Mutations in a minibinder against an HTH domain-containing protein

The target was an HTH domain-containing protein from Eubacteriales.

Target sequence: MTICRWFWMWQTADELLAGVEHTETKAEQAEKLILDLLADGKQMLSADIDKAAAQRGISARTVRTAKQSLGNKLISERSGTQWLLSLKTE

Starting binder: SKEEVVDELAEDQIEIIGLEKKEIPIEEFGNSLQNFMMDVFDRLGDLSEEKQKKIEKAFEEAKDEYEKAGKTAEDAKKVIKKVAEKVKKIINS

Folding the sequences together gives this model.
């Protein structure tokens, strides 16, 4: 009885199926990008975040959705017509 | 035109906020208004300080109006459209 050999085969297939089921949306990609760009207390212009997203094929509308999802974690400071974004410290 | 930009941004924000919900908490709507205002200032970067302050006040009033309303997605859409009209009047003043 070689049940262990079949378990390894099932584990591999299950792992591949799980990967396919967890396709990341553009909005999730945008949220991760914003978090990465603003990591370690960094501050960036909102327009520069939009540019970085565009370089990755993420539309400005998708970035707006991600900004909405981040909610209160995202701090905005206005300087004239420009906005500096940073992440809230705990 | 600047008016078309404001209408475009308002419609985008309505789509983001109202697609899947019947009710929208005041905190979530407040964040949506903040994001809308950021986009308005970012796209209309030649506004005078006087107009900027009037626009900020219009958005603050919109948040207060929503806070007193029933907090439905329909109320949120109405408030966003209303503030968009106020912004267009301010930029043309």
């Amino acid at each position: 009885m070689t049940i262990c050999r079949w378990f390894w085969m099932w584990q591999t297939a299950d792992e591949l199926l799980a990967g396919v089921e967890h396709t990341e949306t553009k909005a999730e990609q945008a949220e991760k990008l914003i978090l990465d760009l603003l990591a370690d207390g960094k501050q960036m212009l909102s327009a520069d975040i939009d540019k970085a997203a565009a370089q990755r094929g993420i539309s400005a509308r998708t970035v707006r959705t991600a900004k909405q999802s981040l909610g209160n974690k995202l701090i905005s400071e206005r300087s004239g017509t420009q906005w500096l974004l940073s992440l809230k410290t705990e | 035109s600047k008016e078309e930009v404001v209408d475009e941004l308002a419609e985008d924000q309505i789509e983001i906020i109202g697609l899947e919900k019947k009710e929208i908490p005041i905190e979530e709507f407040g964040n949506s208004l903040q994001n809308f205002m950021m986009d308005v200032f970012d796209r209309l970067g030649d506004l005078s300080e006087e107009k900027q302050k009037k626009i900020e006040k219009a958005f603050e009033e919109a948040k207060d109006e929503y806070e007193k309303a029933g907090k439905t997605a329909e109320d949120a859409k109405k408030v966003i459209k209303k503030v968009a009209e106020k912004v267009k009047k301010i930029i043309n003043s």

All structures and changes in binding described here were computed, not measured.

1. The binder received S to A at position 32 and D to W at position 42. S32 had grazed target Q68, and D42 had lain near the like-charged target D50. With both mutations present, the binder's hold was predicted to loosen. No reliable pose emerged, leaving the cause open, and the starting design remained the template.

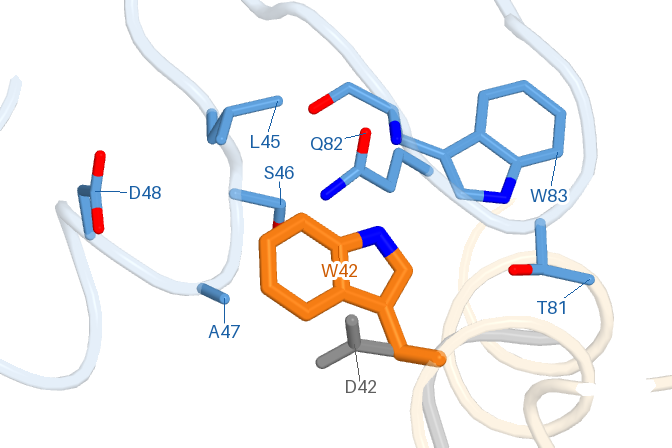
D to W at position 42, overlaid on the template pose near target S46, A47 and W83, with the old side chain gray, the new orange and target residues blue. Each close-up shows one of several predicted models, with close polar atoms joined by dashes; the description keeps to bonds found in a majority of the models.

2. This variant combined L to A at position 9 with F to L at position 41. L9 had brushed target R64, while F41 had rested against target R78, T81 and W83. The computed verdict was an impaired binder. Its placement was uncertain, though two smaller side chains may have buried less surface.

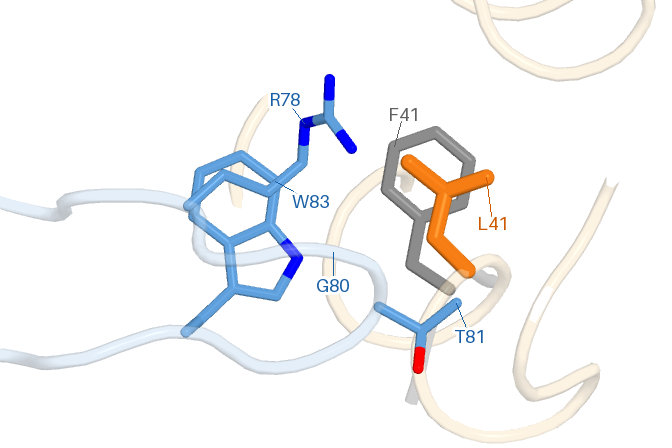
F to L at position 41, overlaid on the template pose near target R78, T81 and W83.

3. E to Y at position 15 accompanied E to N at position 27. E15 had formed a salt bridge with target R61, and E27 had hydrogen-bonded to target N72. The variant was predicted to associate less readily than the template. It lacked a dependable pose, but neutral tyrosine could not have kept the salt bridge.

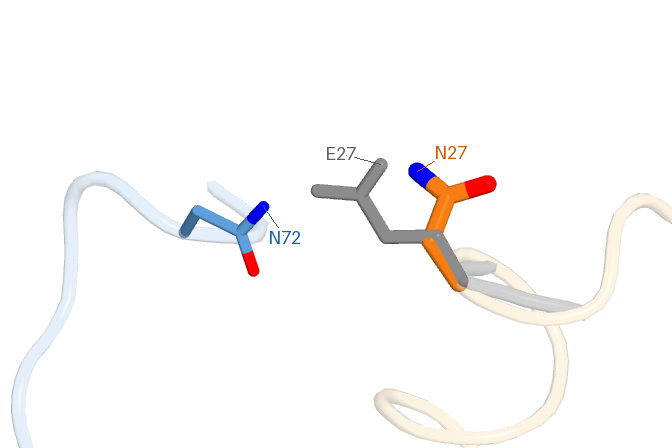
E to N at position 27, overlaid on the template pose near target N72.

4. L to I at position 9 altered the first-helix residue that had brushed target R64. As a result, much predicted affinity was gained. I9 sat against R64, binder D12 and E15 gained contact with target R61, and binder M38 reached target S46, although binder N35 lost its hydrogen bond to target Q68. Isoleucine branches closer to the backbone, which may have seated the helix better against the arginines. This variant became the template.

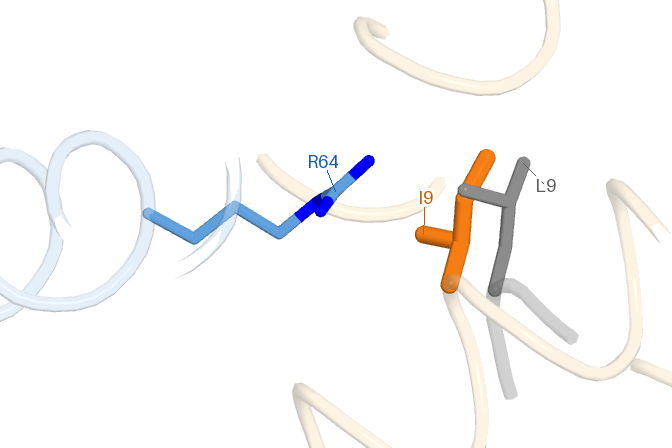
L to I at position 9, beside target R64.

5. E to K at position 28 reversed the charge of a second-helix residue that had shared a backbone hydrogen bond with target Q68. The predicted outcome was a steep decline, with no trustworthy pose. A backbone bond need not depend on the side chain, so repulsion from the target's basic face was a plausible cause.

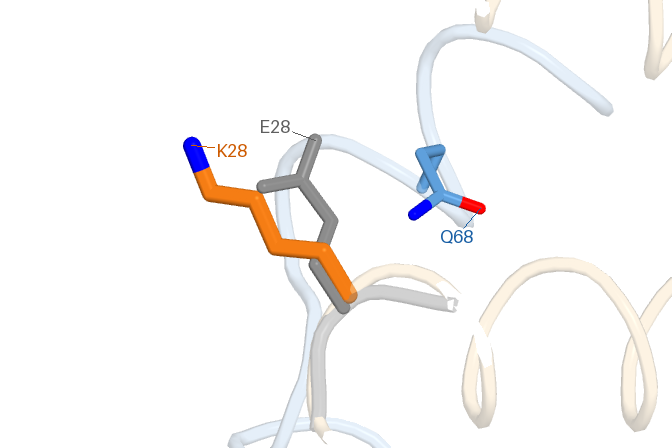
E to K at position 28, overlaid on the template pose near target Q68.

6. E to L at position 27 was paired with S to H at position 32. E27 had bonded to target N72, and S32 now shared a backbone hydrogen bond with target Q68. Given these mutations, the modelled grip slackened greatly, and the binder could not be placed with confidence. Leucine's side chain cannot hydrogen-bond and histidine may have been too bulky, but the effects were not separated.

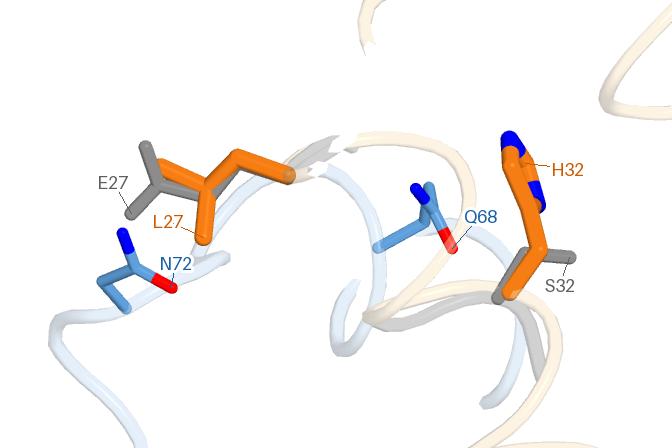
E to L at position 27 and S to H at position 32, overlaid on the template pose near target N72 and Q68.

7. E to D at position 15 was combined with E to K at position 28. E15 had lain along target R61 in a salt bridge, and E28 had made the backbone bond with target Q68. The prediction judged this binder inferior. D15 kept the bridge with less packing, and K28 kept the backbone bond. Lysine, already unfavorable alone, was the likelier cause.

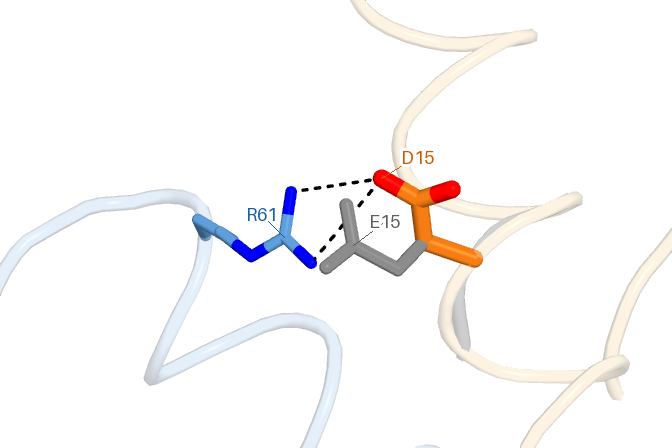
E to D at position 15, beside target R61.

8. Q to K at position 34 replaced an amide that had hydrogen-bonded to target S76 and leaned on target W83. The computed complex formed less readily than the template's. K34 only skimmed target L74 and S76, and binder N35 regained its bond to target Q68 as S32 lost its own. Lysine apparently fitted this strand surface less well than glutamine.

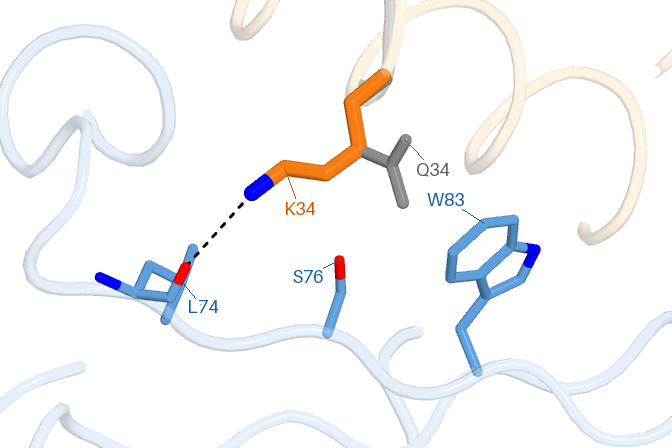
Q to K at position 34, near target L74, S76 and W83.

9. E to D at position 15 was joined by E to I at position 56. Both glutamates had packed and formed salt bridges with target arginines, E15 with R61 and third-helix E56 with R78. In consequence, predicted affinity rose. D15 retained its bridge, while I56 lay against R78 without one. Nonpolar contact with the arginine may have outweighed the lost charge pair, but neither mutation was tested alone. Both entered the template.

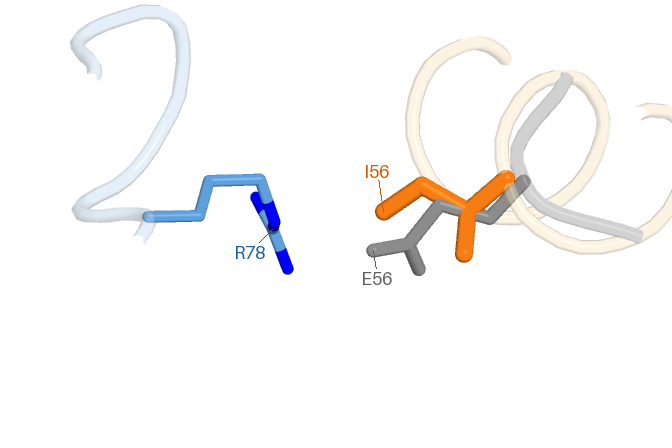
E to I at position 56, beside target R78.

10. D to N at position 42 neutralized a residue that had hydrogen-bonded to target S46, touched target A47 and lain near target D50. The computed result was a decline in binding. N42 kept the S46 bond but lost the A47 contact. Aspartate's local fit seemingly mattered more than the nearby like charge.

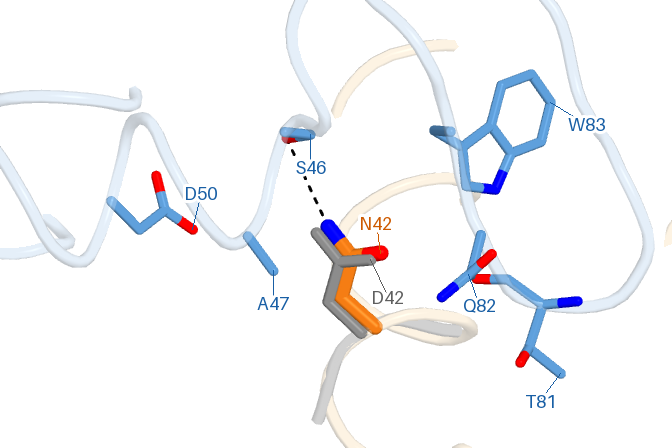
D to N at position 42, near target S46, A47 and D50.

11. Q to K at position 34 was made in the newer template, where Q34 still engaged target S76 and W83. With lysine present, the hold was expected to loosen sharply. K34 bonded to S76 this time, and binder N35 and M38 gained contacts, but the packing with W83 again disappeared. That shared loss suggested that the tryptophan contact mattered.

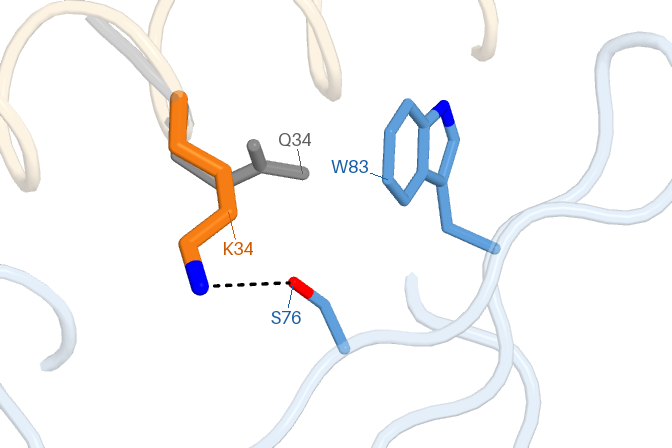
Q to K at position 34, near target S76 and W83.

12. N to D at position 31 came with I to E at position 56. N31 had touched target G71 and hydrogen-bonded to target N72, and I56 had rested on target R78. The modelled verdict was a severely impaired binder, without a credible pose. Aspartate lacks the amide's hydrogen-bond donor, but the reversion at 56 could also have contributed.

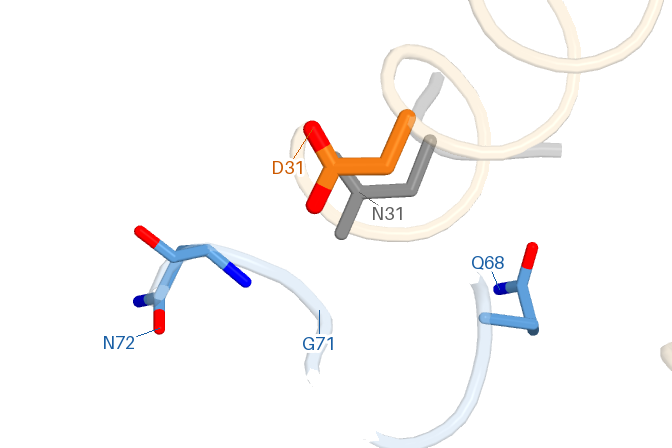
N to D at position 31, overlaid on the template pose near target G71 and N72.

13. Q to P at position 52 changed a third-helix residue that had hydrogen-bonded to target R78 and touched target T81. This variant was predicted to associate far less readily. P52 retained only the T81 contact, and binder F41 parted from R78. Proline could not supply the bond and may also have distorted the helix.

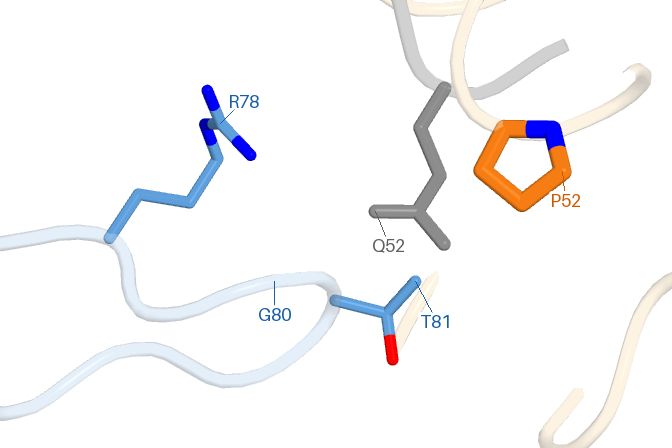
Q to P at position 52, near target R78, G80 and T81.

14. K to E at position 81 reversed a charge in the binder's fourth helix, where the lysine had made no lasting target contact. With this mutation, computed affinity increased. E81 made none either, so contacts did not explain the gain, although a more negative binder may have suited the basic site. The mutation was carried into the template.

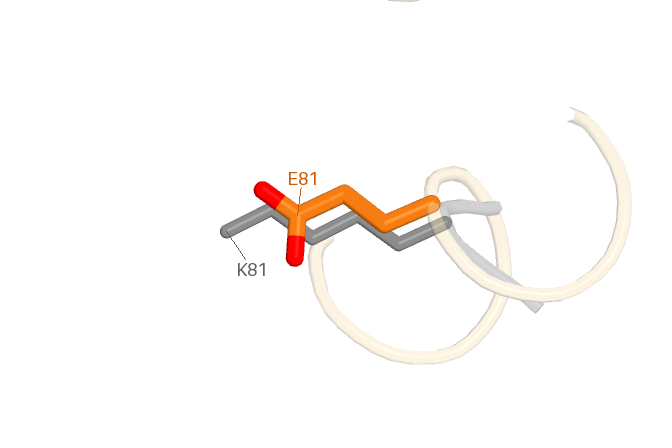
K to E at position 81, with no target residue near enough to be drawn.

15. D to Q at position 15 was paired with N to W at position 31. D15 had formed the salt bridge with target R61, and N31 had met the target loop at G71 and N72. The predicted outcome was a large decline, and the pose was unresolved. Either the missing charge or crowding by tryptophan could have been responsible.

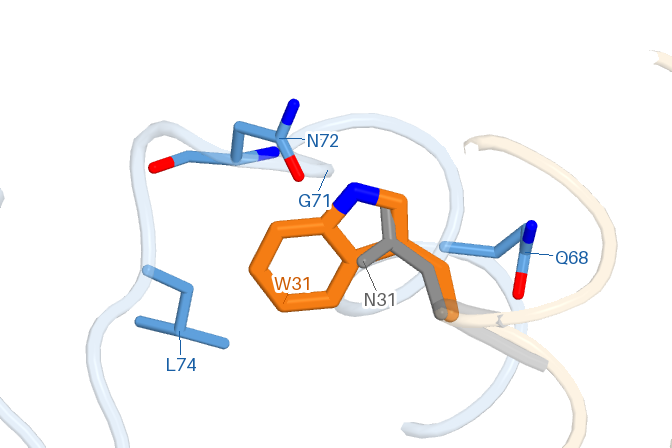
N to W at position 31, overlaid on the template pose near target G71 and N72.

16. F to Y at position 41 added a hydroxyl to the ring that had nestled among target R78, T81 and W83. With tyrosine in place, the modelled hold weakened greatly. Y41 kept all three neighbors and binder M38 gained target S76, so the contacts offered no explanation. The hydroxyl may have been costly to bury.

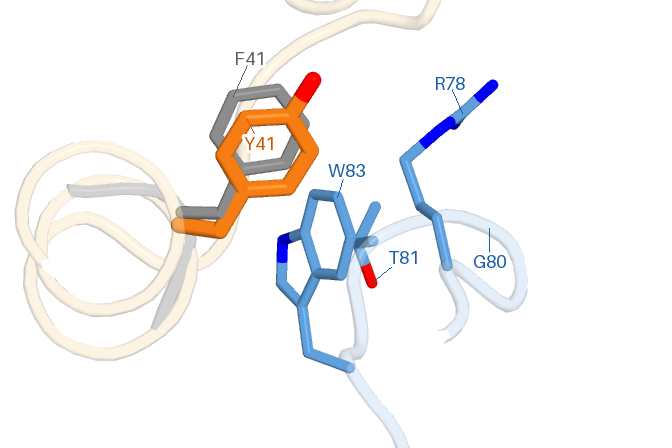
F to Y at position 41, near target R78, T81 and W83.

17. I to L at position 9 accompanied E to R at position 27. I9 by now only grazed target R64, while E27 had bonded to target N72. The prediction marked this binder as much poorer. The pose shifted, neither new residue held a stable contact, and binder S32 and D39 lost their links to target Q68 and K67. Undoing the favorable isoleucine and adding positive charge could each have contributed.

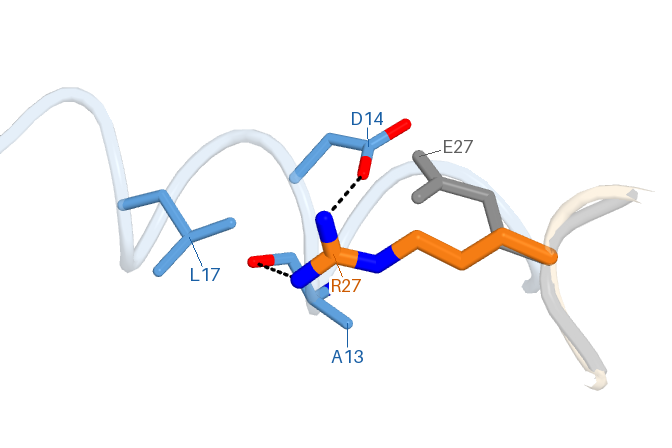
E to R at position 27, with the old binder overlaid on the new pose, near target A13, D14 and L17.

18. N to D at position 35 was combined with D to E at position 42. N35 had lightly touched target K67 and Q68, and D42 had engaged target S46 and A47. As a result, much predicted affinity was lost, and no convincing pose was found. The longer glutamate may have misfitted beside S46, though it was not tested alone.

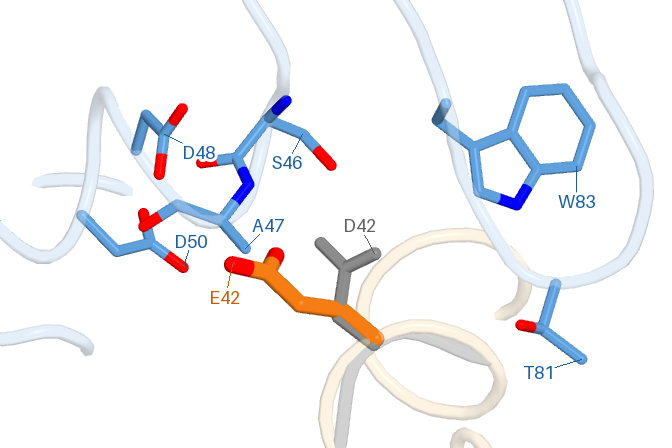
D to E at position 42, overlaid on the template pose near target S46, A47 and D50.

The best design was variant 14, carrying I9, D15, I56 and E81. Its interface was modelled with confidence, and it was predicted to bind far better than the starting design.

Final binder: SKEEVVDEIAEDQIDIIGLEKKEIPIEEFGNSLQNFMMDVFDRLGDLSEEKQKKIIKAFEEAKDEYEKAGKTAEDAKKVIEKVAEKVKKIINS

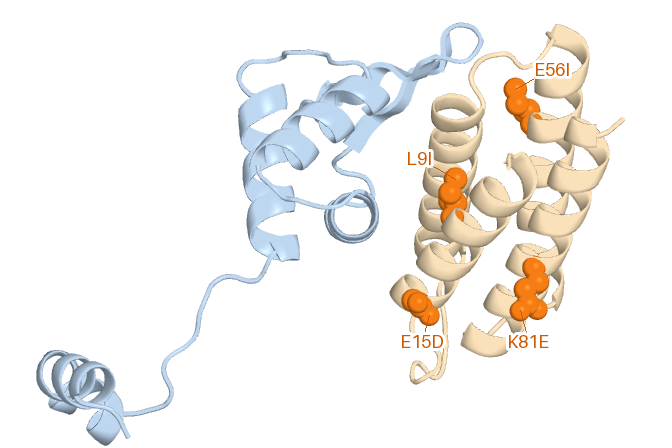
The whole final complex, with the target pale blue, the binder pale orange and side chains that differ from the start as orange spheres.

The predictions favored acidic side chains facing the target's basic helix, with binder D12, D15 and D39 pairing with R61, R64 and K67. Nearby, they preferred isoleucine to leucine at binder position 9, while I16 covered target R64, T65 and Q68. Target W83 drew nonpolar contact from binder M37, M38 and F41, and target R78 accepted binder I56 in place of a salt bridge.

Polar positions favored particular hydrogen-bonding side chains: binder E27 and N31 at target N72, Q34 at S76, D42 at S46 and Q52 at R78. The clearest mutations to avoid, each predicted to weaken binding on its own, were lysine at binder position 28 or 34, tyrosine at 41, asparagine at 42 and proline at 52. Every variant that introduced lysine or arginine fared worse, whereas exchanging a distant lysine for glutamate improved predicted binding.